# A minibinder on the B30.2/SPRY domain of MID2

The binder covered a patch of strands and loops where exposed tryptophans lie among polar and charged side chains. This surface belongs to the B30.2/SPRY domain of mouse MID2, a probable E3 ubiquitin-protein ligase. All structures and binding effects described here were computed, not observed.

Target sequence: INQAGSRNSEPTRLKTNSQPFKLDPKMTHKKLKISNDGLQMEKDESSLKKSHTPERFSGTGCYGAAGNIFIDSGCHYWEVVMGSSTWYAIGIAYKSAPKNEWIGKNASSWVFSRCNSNFVVRHNNKEMLVDVPPQLKRLGVLLDYDNNMLSFYDPANSLHLHTFDVTFILPVCPTFTIWNKSLMILSGLPAPDF

Starting binder, 82 residues: MKPLTEEQKKLVEKAEKAIYKATKEFKEKNPHLSEKDLYDKALDKFDQLAHELLDPYDFSEKEFIQLFDIMEDIFKRIYNNL

Predicted structure:
Amino acid sequence: INQAGSRNSEPTRLKTNSQPFKLDPKMTHKKLKISNDGLQMEKDESSLKKSHTPERFSGTGCYGAAGNIFIDSGCHYWEVVMGSSTWYAIGIAYKSAPKNEWIGKNASSWVFSRCNSNFVVRHNNKEMLVDVPPQLKRLGVLLDYDNNMLSFYDPANSLHLHTFDVTFILPVCPTFTIWNKSLMILSGLPAPDF
Amino acid sequence: MKPLTEEQKKLVEKAEKAIYKATKEFKEKNPHLSEKDLYDKALDKFDQLAHELLDPYDFSEKEFIQLFDIMEDIFKRIYNNL
């Protein structure tokens, strides 16, 4: 019998709970085009024909999309590649979050956001500036649902950017908005050792 | 609410002229659309125009949102009076 049996090893929740997801076409604004593999969203100047539903982002200037997964337990990690987009928001939201306003402005969404040279985290319309490396290209999102934490990282530099302490009461989904250009989603990842 | 800078005031003036022209042309070219479809499609054209007008600038998020809200109010007023 070892000093620390396998039951005393770190729980595998960070690695075993991360399931792959794709962007959900049913929850994607009509101005956004989703790639064939479901992992890239791009602002499209030509509106796509899409029926209105309560699940779809529909606000003027609120070009949003969500992942096809609802998380209500465990620890999940995904990354986003932002490319040359000058304004984006990346985070989570309850399914019930408003779809006609900027994400993070309501009590049902939490985001890391960039607008030009400023990086903030936002929840319930309250913002805090985040000191971000000048060339942030990729963002890590760690959701520890069971421990009430949502964290953002710069995975290229192993740098913690921010943690929200959130008492989750409903399932959440990965949620994204862009003003321009594109975002690419890297899902189903084990959490790195930061 | 912060007062607009001189650059921002000039942008709003430019935006009002562009919104008027684009909205008028769109309504004239689409006389057979229902009132709902006409408004929805005119709003889509406004969104595209606002994007073209704002994207060249390095505004802060608060400035960007303020200007977009002003432009949207201008669009609604113009649309309802044409």

The binder faced the target with its second and third helices and the loop between them. Each mutant was built on, and compared with, the best design so far, called the template.

## The start of helix 3 and the face of helix 2

The Y57→A/E61→D mutant's predicted grip on the target was far looser than the template's. Binder Y57, ending helix 2, had only grazed target N116. Binder E61, opening helix 3, had lain against target W87 and C115, hydrogen-bonded to W87 and formed a salt bridge with R122, although close to the target's acidic E127. Aspartate keeps that charge with less reach, which may have hurt, but the mutant could not be placed reliably and neither edit was tested alone.

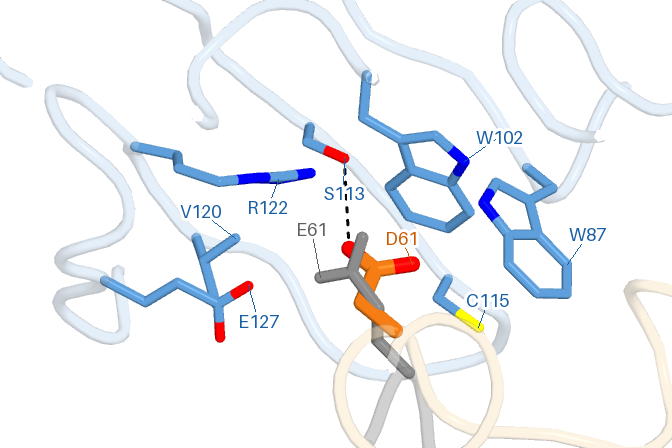
Binder E61→D near target W87, R122 and E127, with the old side chain gray, the new one orange and target residues blue. Only one of the repeated predictions is pictured each time, with dashes for its possible hydrogen bonds; the description keeps to bonds found in a majority of the models.

Between the template and Q48→E/D55→Y, the better predicted binder was the template. On helix 2, binder Q48 had brushed target E45, and binder D55 had hydrogen-bonded to target W179. A new acid near E45, or a bulky ring replacing that aspartate, could have been responsible, but there was no dependable model of the complex to check.

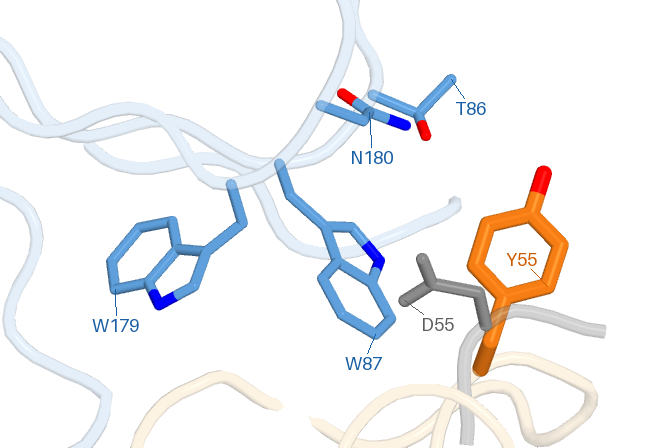
Binder D55→Y near target W87, W179 and N180.

With E61→W alone, modelled binding dropped. Tryptophan removed the charge near target E127, but also the carboxylate that had paired with target R122. The mutant's position was uncertain, so crowding by the large ring was only a plausible explanation.

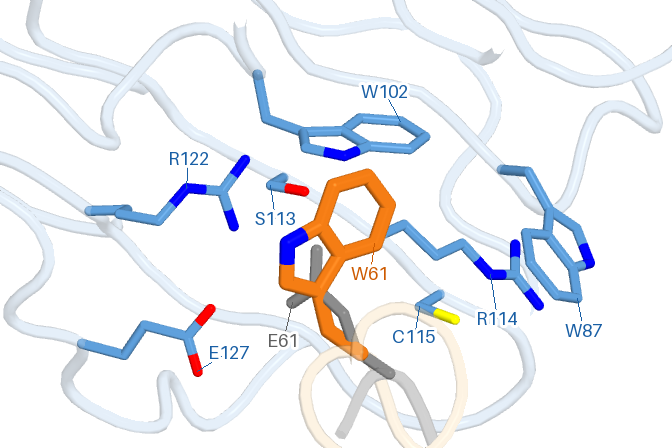
Binder E61→W near target W87, C115, R122 and E127.

Introducing D55→L/F68→V decreased the predicted affinity. Binder F68, on helix 3, had rested against target T60, G61 and W179, a surface that valine would cover less fully. Leucine could not reproduce the hydrogen bond from binder D55 to W179. Either loss might have mattered, and no clear binding mode emerged.

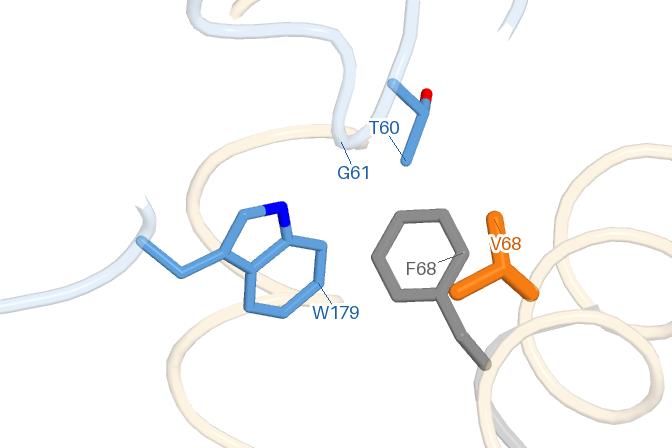
Binder F68→V near target T60, G61 and W179.

Y57→H/E61→F made the binder less sticky toward the target in the calculation. The new contacts could not be established. Phenylalanine, like tryptophan, may have been too bulky beside target R122 and E127, although the histidine replacing binder Y57 near target N116 could also have contributed.

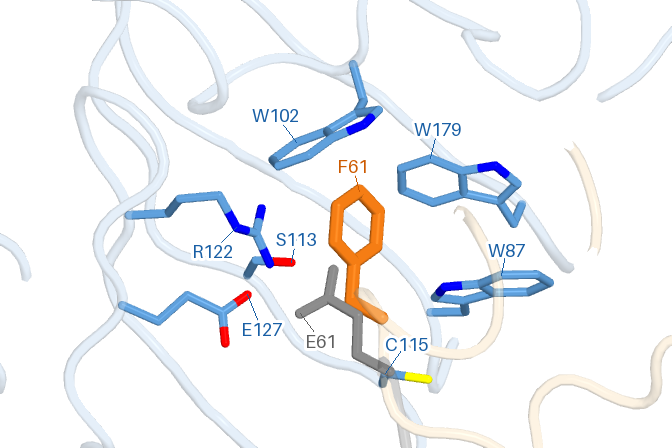
Binder E61→F near target W87, R122 and E127.

D55→L/F68→I was expected to weaken the complex. Isoleucine is larger than valine, but still lacks the flat ring that binder F68 had laid on the target's loops. Position 55 had also lost its hydrogen-bonding group again, and without a reliable structure the two effects remained entangled.

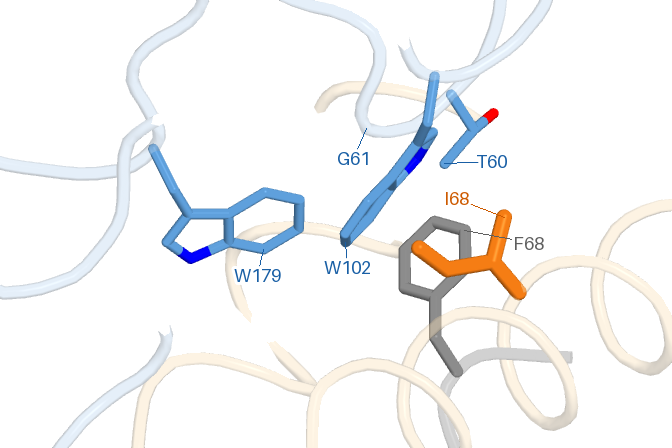
Binder F68→I near target T60, G61, W102 and W179.

The Q48→Y mutant's computed hold on the target was looser than the template's. The glutamine had made only glancing contact with target E45, and the tyrosine could not be located with confidence. The contacts did not explain this result.

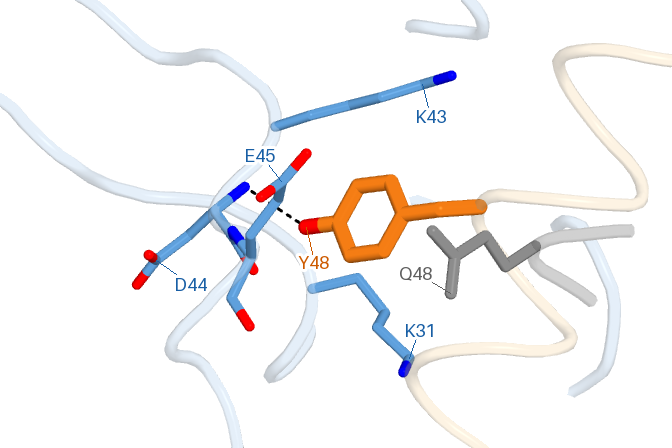
Binder Q48→Y near target K31, K43, D44 and E45.

Set against H51→V/D55→L, the template was the better predicted binder. Binder H51, on helix 2, had leaned on target W179, and both replaced residues had hydrogen-bonded to it. Aliphatic side chains cannot make those bonds, so hydrophobicity alone may not satisfy this tryptophan, though the mutant gave no trustworthy arrangement to inspect. The starting design remained the template.

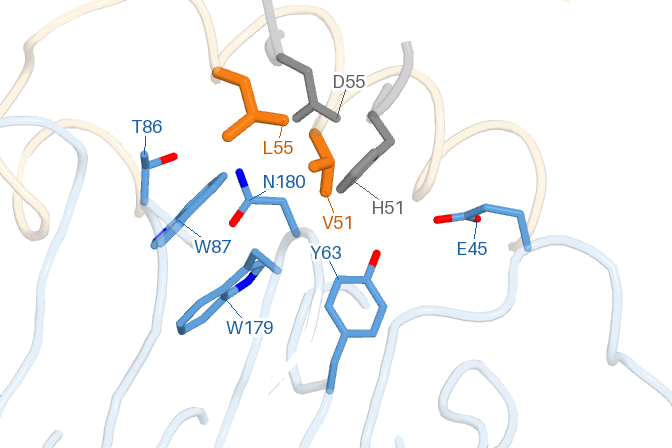
Binder H51→V/D55→L near target Y63, W87 and W179.

With E61→S, modelled binding rose sharply. Serine gave up the glutamate's salt bridge and its contacts with target W87, and instead hydrogen-bonded to both R122 and E127 of the target. Elsewhere, binder H51 gained a hydrogen bond to target K43, binder K62 settled against target E127, and binder F64 met target W102.

A small, neutral hydroxyl probably relieved the repulsion from E127 while still satisfying a polar site. That reading fitted the earlier mutants, since aspartate kept the charge and the aromatic rings added bulk. E61→S was carried forward.

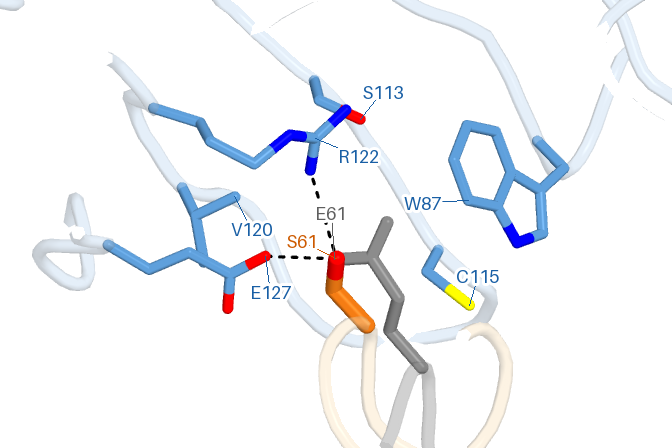
Binder E61→S near target C115, R122 and E127.

## The target's lysines and W102

Introducing D44→N greatly decreased the predicted affinity. Binder D44, on helix 2, had formed a salt bridge with target K31 and a hydrogen bond with target S47. Asparagine made only a hydrogen bond to K31. Because the two side chains are nearly the same size, the lost charge was the likeliest cause.

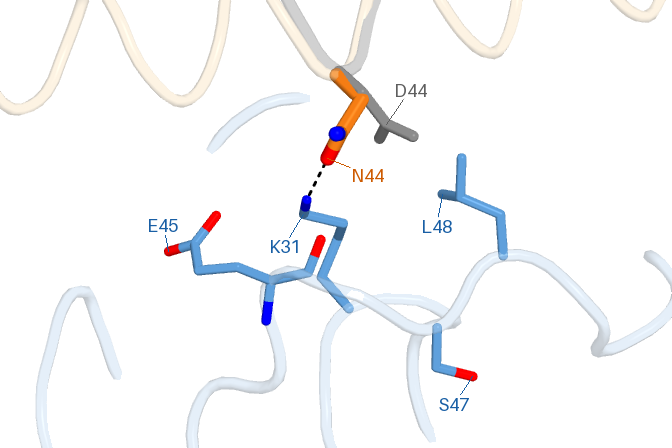
Binder D44→N near target K31 and S47.

I65→M rendered the binder stickier in the model. On helix 3, isoleucine had touched target W87 and W102. Methionine left W87, kept W102 and reached target K105 and R122. Its longer, flexible chain probably fitted better between the tryptophan and the aliphatic stems of those basic residues. The edit joined E61→S in the template.

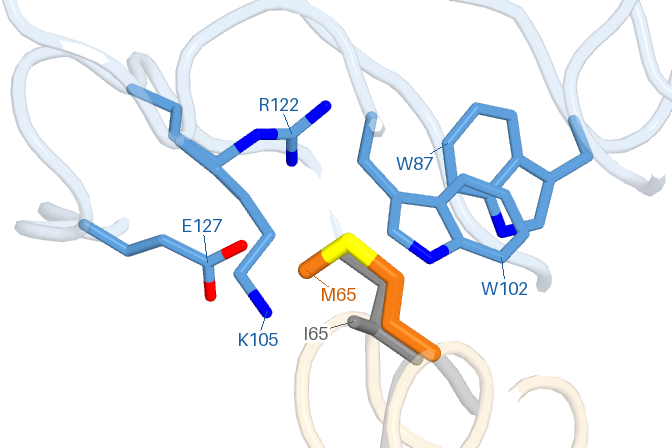
Binder I65→M near target W87, W102, K105 and R122.

D40→E was expected to leave the strength of the complex about unchanged. Either acid at this helix 2 position formed a salt bridge with target K30. The longer glutamate also touched target S47, with no evident benefit, so the template kept D40.

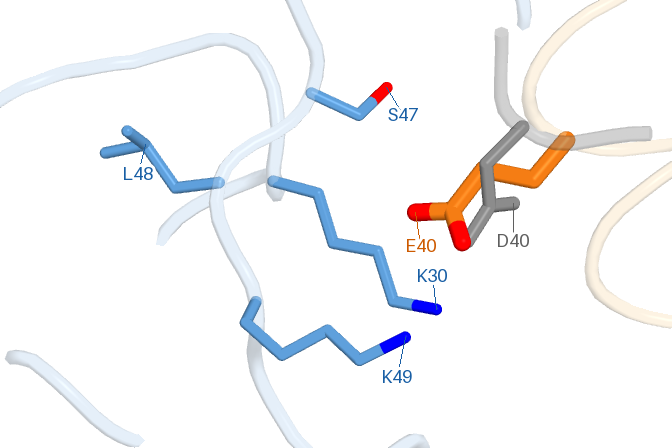
Binder D40→E near target K30 and S47.

## The connecting loop and its flanking helices

The S60→V/K62→S mutant's predicted grip was tighter than the template's. In the binder's loop, S60 had skimmed target C115 and N118, whereas valine sat against N118. On helix 3, binder K62 had hydrogen-bonded to the backbone of target N125 and rested on target E127. Serine lost the N125 bond but engaged E127 through both its hydroxyl and its backbone.

Contacts changed along helix 2 as well. Binder D47 and Q48 came against target W179, and D47 bonded to the backbone of target G61. Binder D40 lost its salt bridge to target K30, and binder D44 lost contacts with target S46 and S47. The gain may have reflected this broader reseating, and neither edit could be credited alone. Both were carried forward.

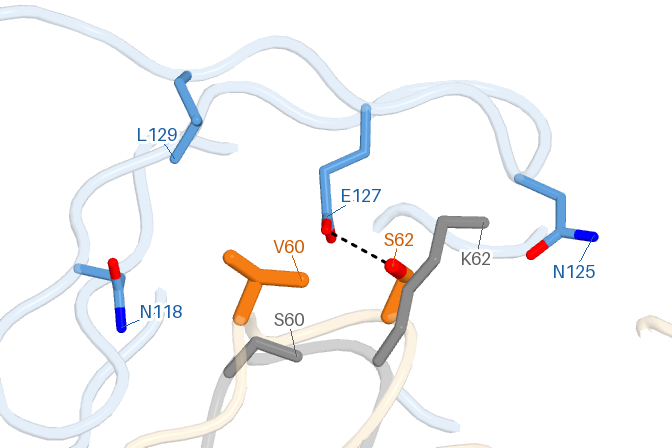
Binder S60→V/K62→S near target N118, N125 and E127.

Of the template and H51→M/S62→H, the template was by far the better predicted binder. Binder H51 had by now nestled against target W87 and W179, hydrogen-bonding to W179 and the backbone of target G61. Methionine has neither its ring nor its polar nitrogens, and histidine at binder position 62 might have disrupted the close fit with target E127. The mutant found no convincing placement, leaving each edit's share unknown.

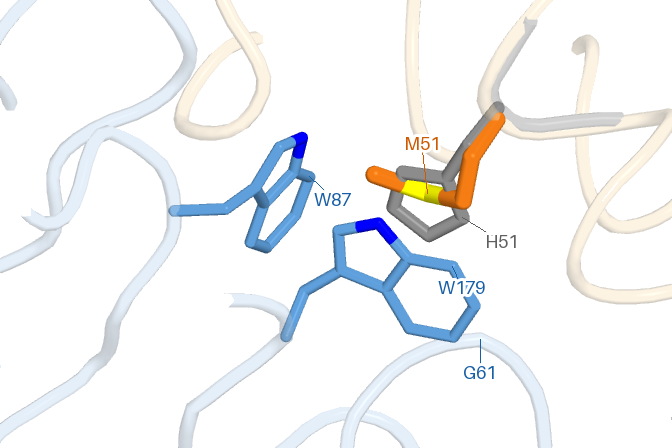
Binder H51→M, laid onto the template's pose, near target G61, W87 and W179.

With D58→L, computed binding fell. From the binder's loop, D58 had hydrogen-bonded to target S117 and N118, with both side chains and backbone taking part. Leucine made only faint contact with N118. Losing that polar network probably outweighed any relief from binder K36 no longer lying near the like-charged target K30, and the edit was not kept.

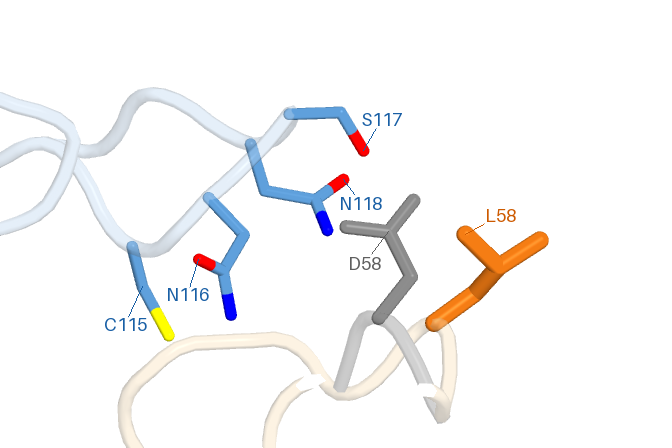
Binder D58→L near target N116, S117 and N118.

## The interface as a whole

The best design in the series carried S60→V/E61→S/K62→S/I65→M. It was predicted to bind far better than the starting design, and its interface was modelled with confidence.

Final sequence: MKPLTEEQKKLVEKAEKAIYKATKEFKEKNPHLSEKDLYDKALDKFDQLAHELLDPYDFVSSEFMQLFDIMEDIFKRIYNNL

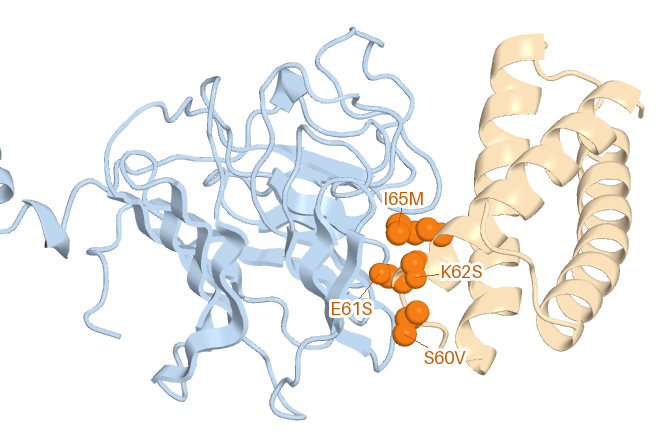
The final complex, with the target pale blue, the binder pale orange and the side chains of S60→V/E61→S/K62→S/I65→M as orange spheres.

On helix 2, the predictions favored an acid at binder position 44, facing target K31. They also favored keeping binder Q48 and H51, which joined D47 around target W179, and binder D55, which ended up bonded to target N116. Position 40 accepted either acid. In the loop and at the start of helix 3, they favored aspartate at 58 for target S117 and N118, a small neutral hydroxyl at 61 for target R122 and E127, and valine at 60 together with serine at 62. Farther along, they favored flexible methionine at 65 and aromatic F68, both against target W102.

The changes to avoid, by these predictions, were neutralizing binder position 44, putting tyrosine at 48 or leucine at 58, and placing an acid or a large ring at 61. Hydrophobic replacements at 51 and 55 and branched aliphatic ones at 68 also fared poorly, though they were tested only in pairs of edits.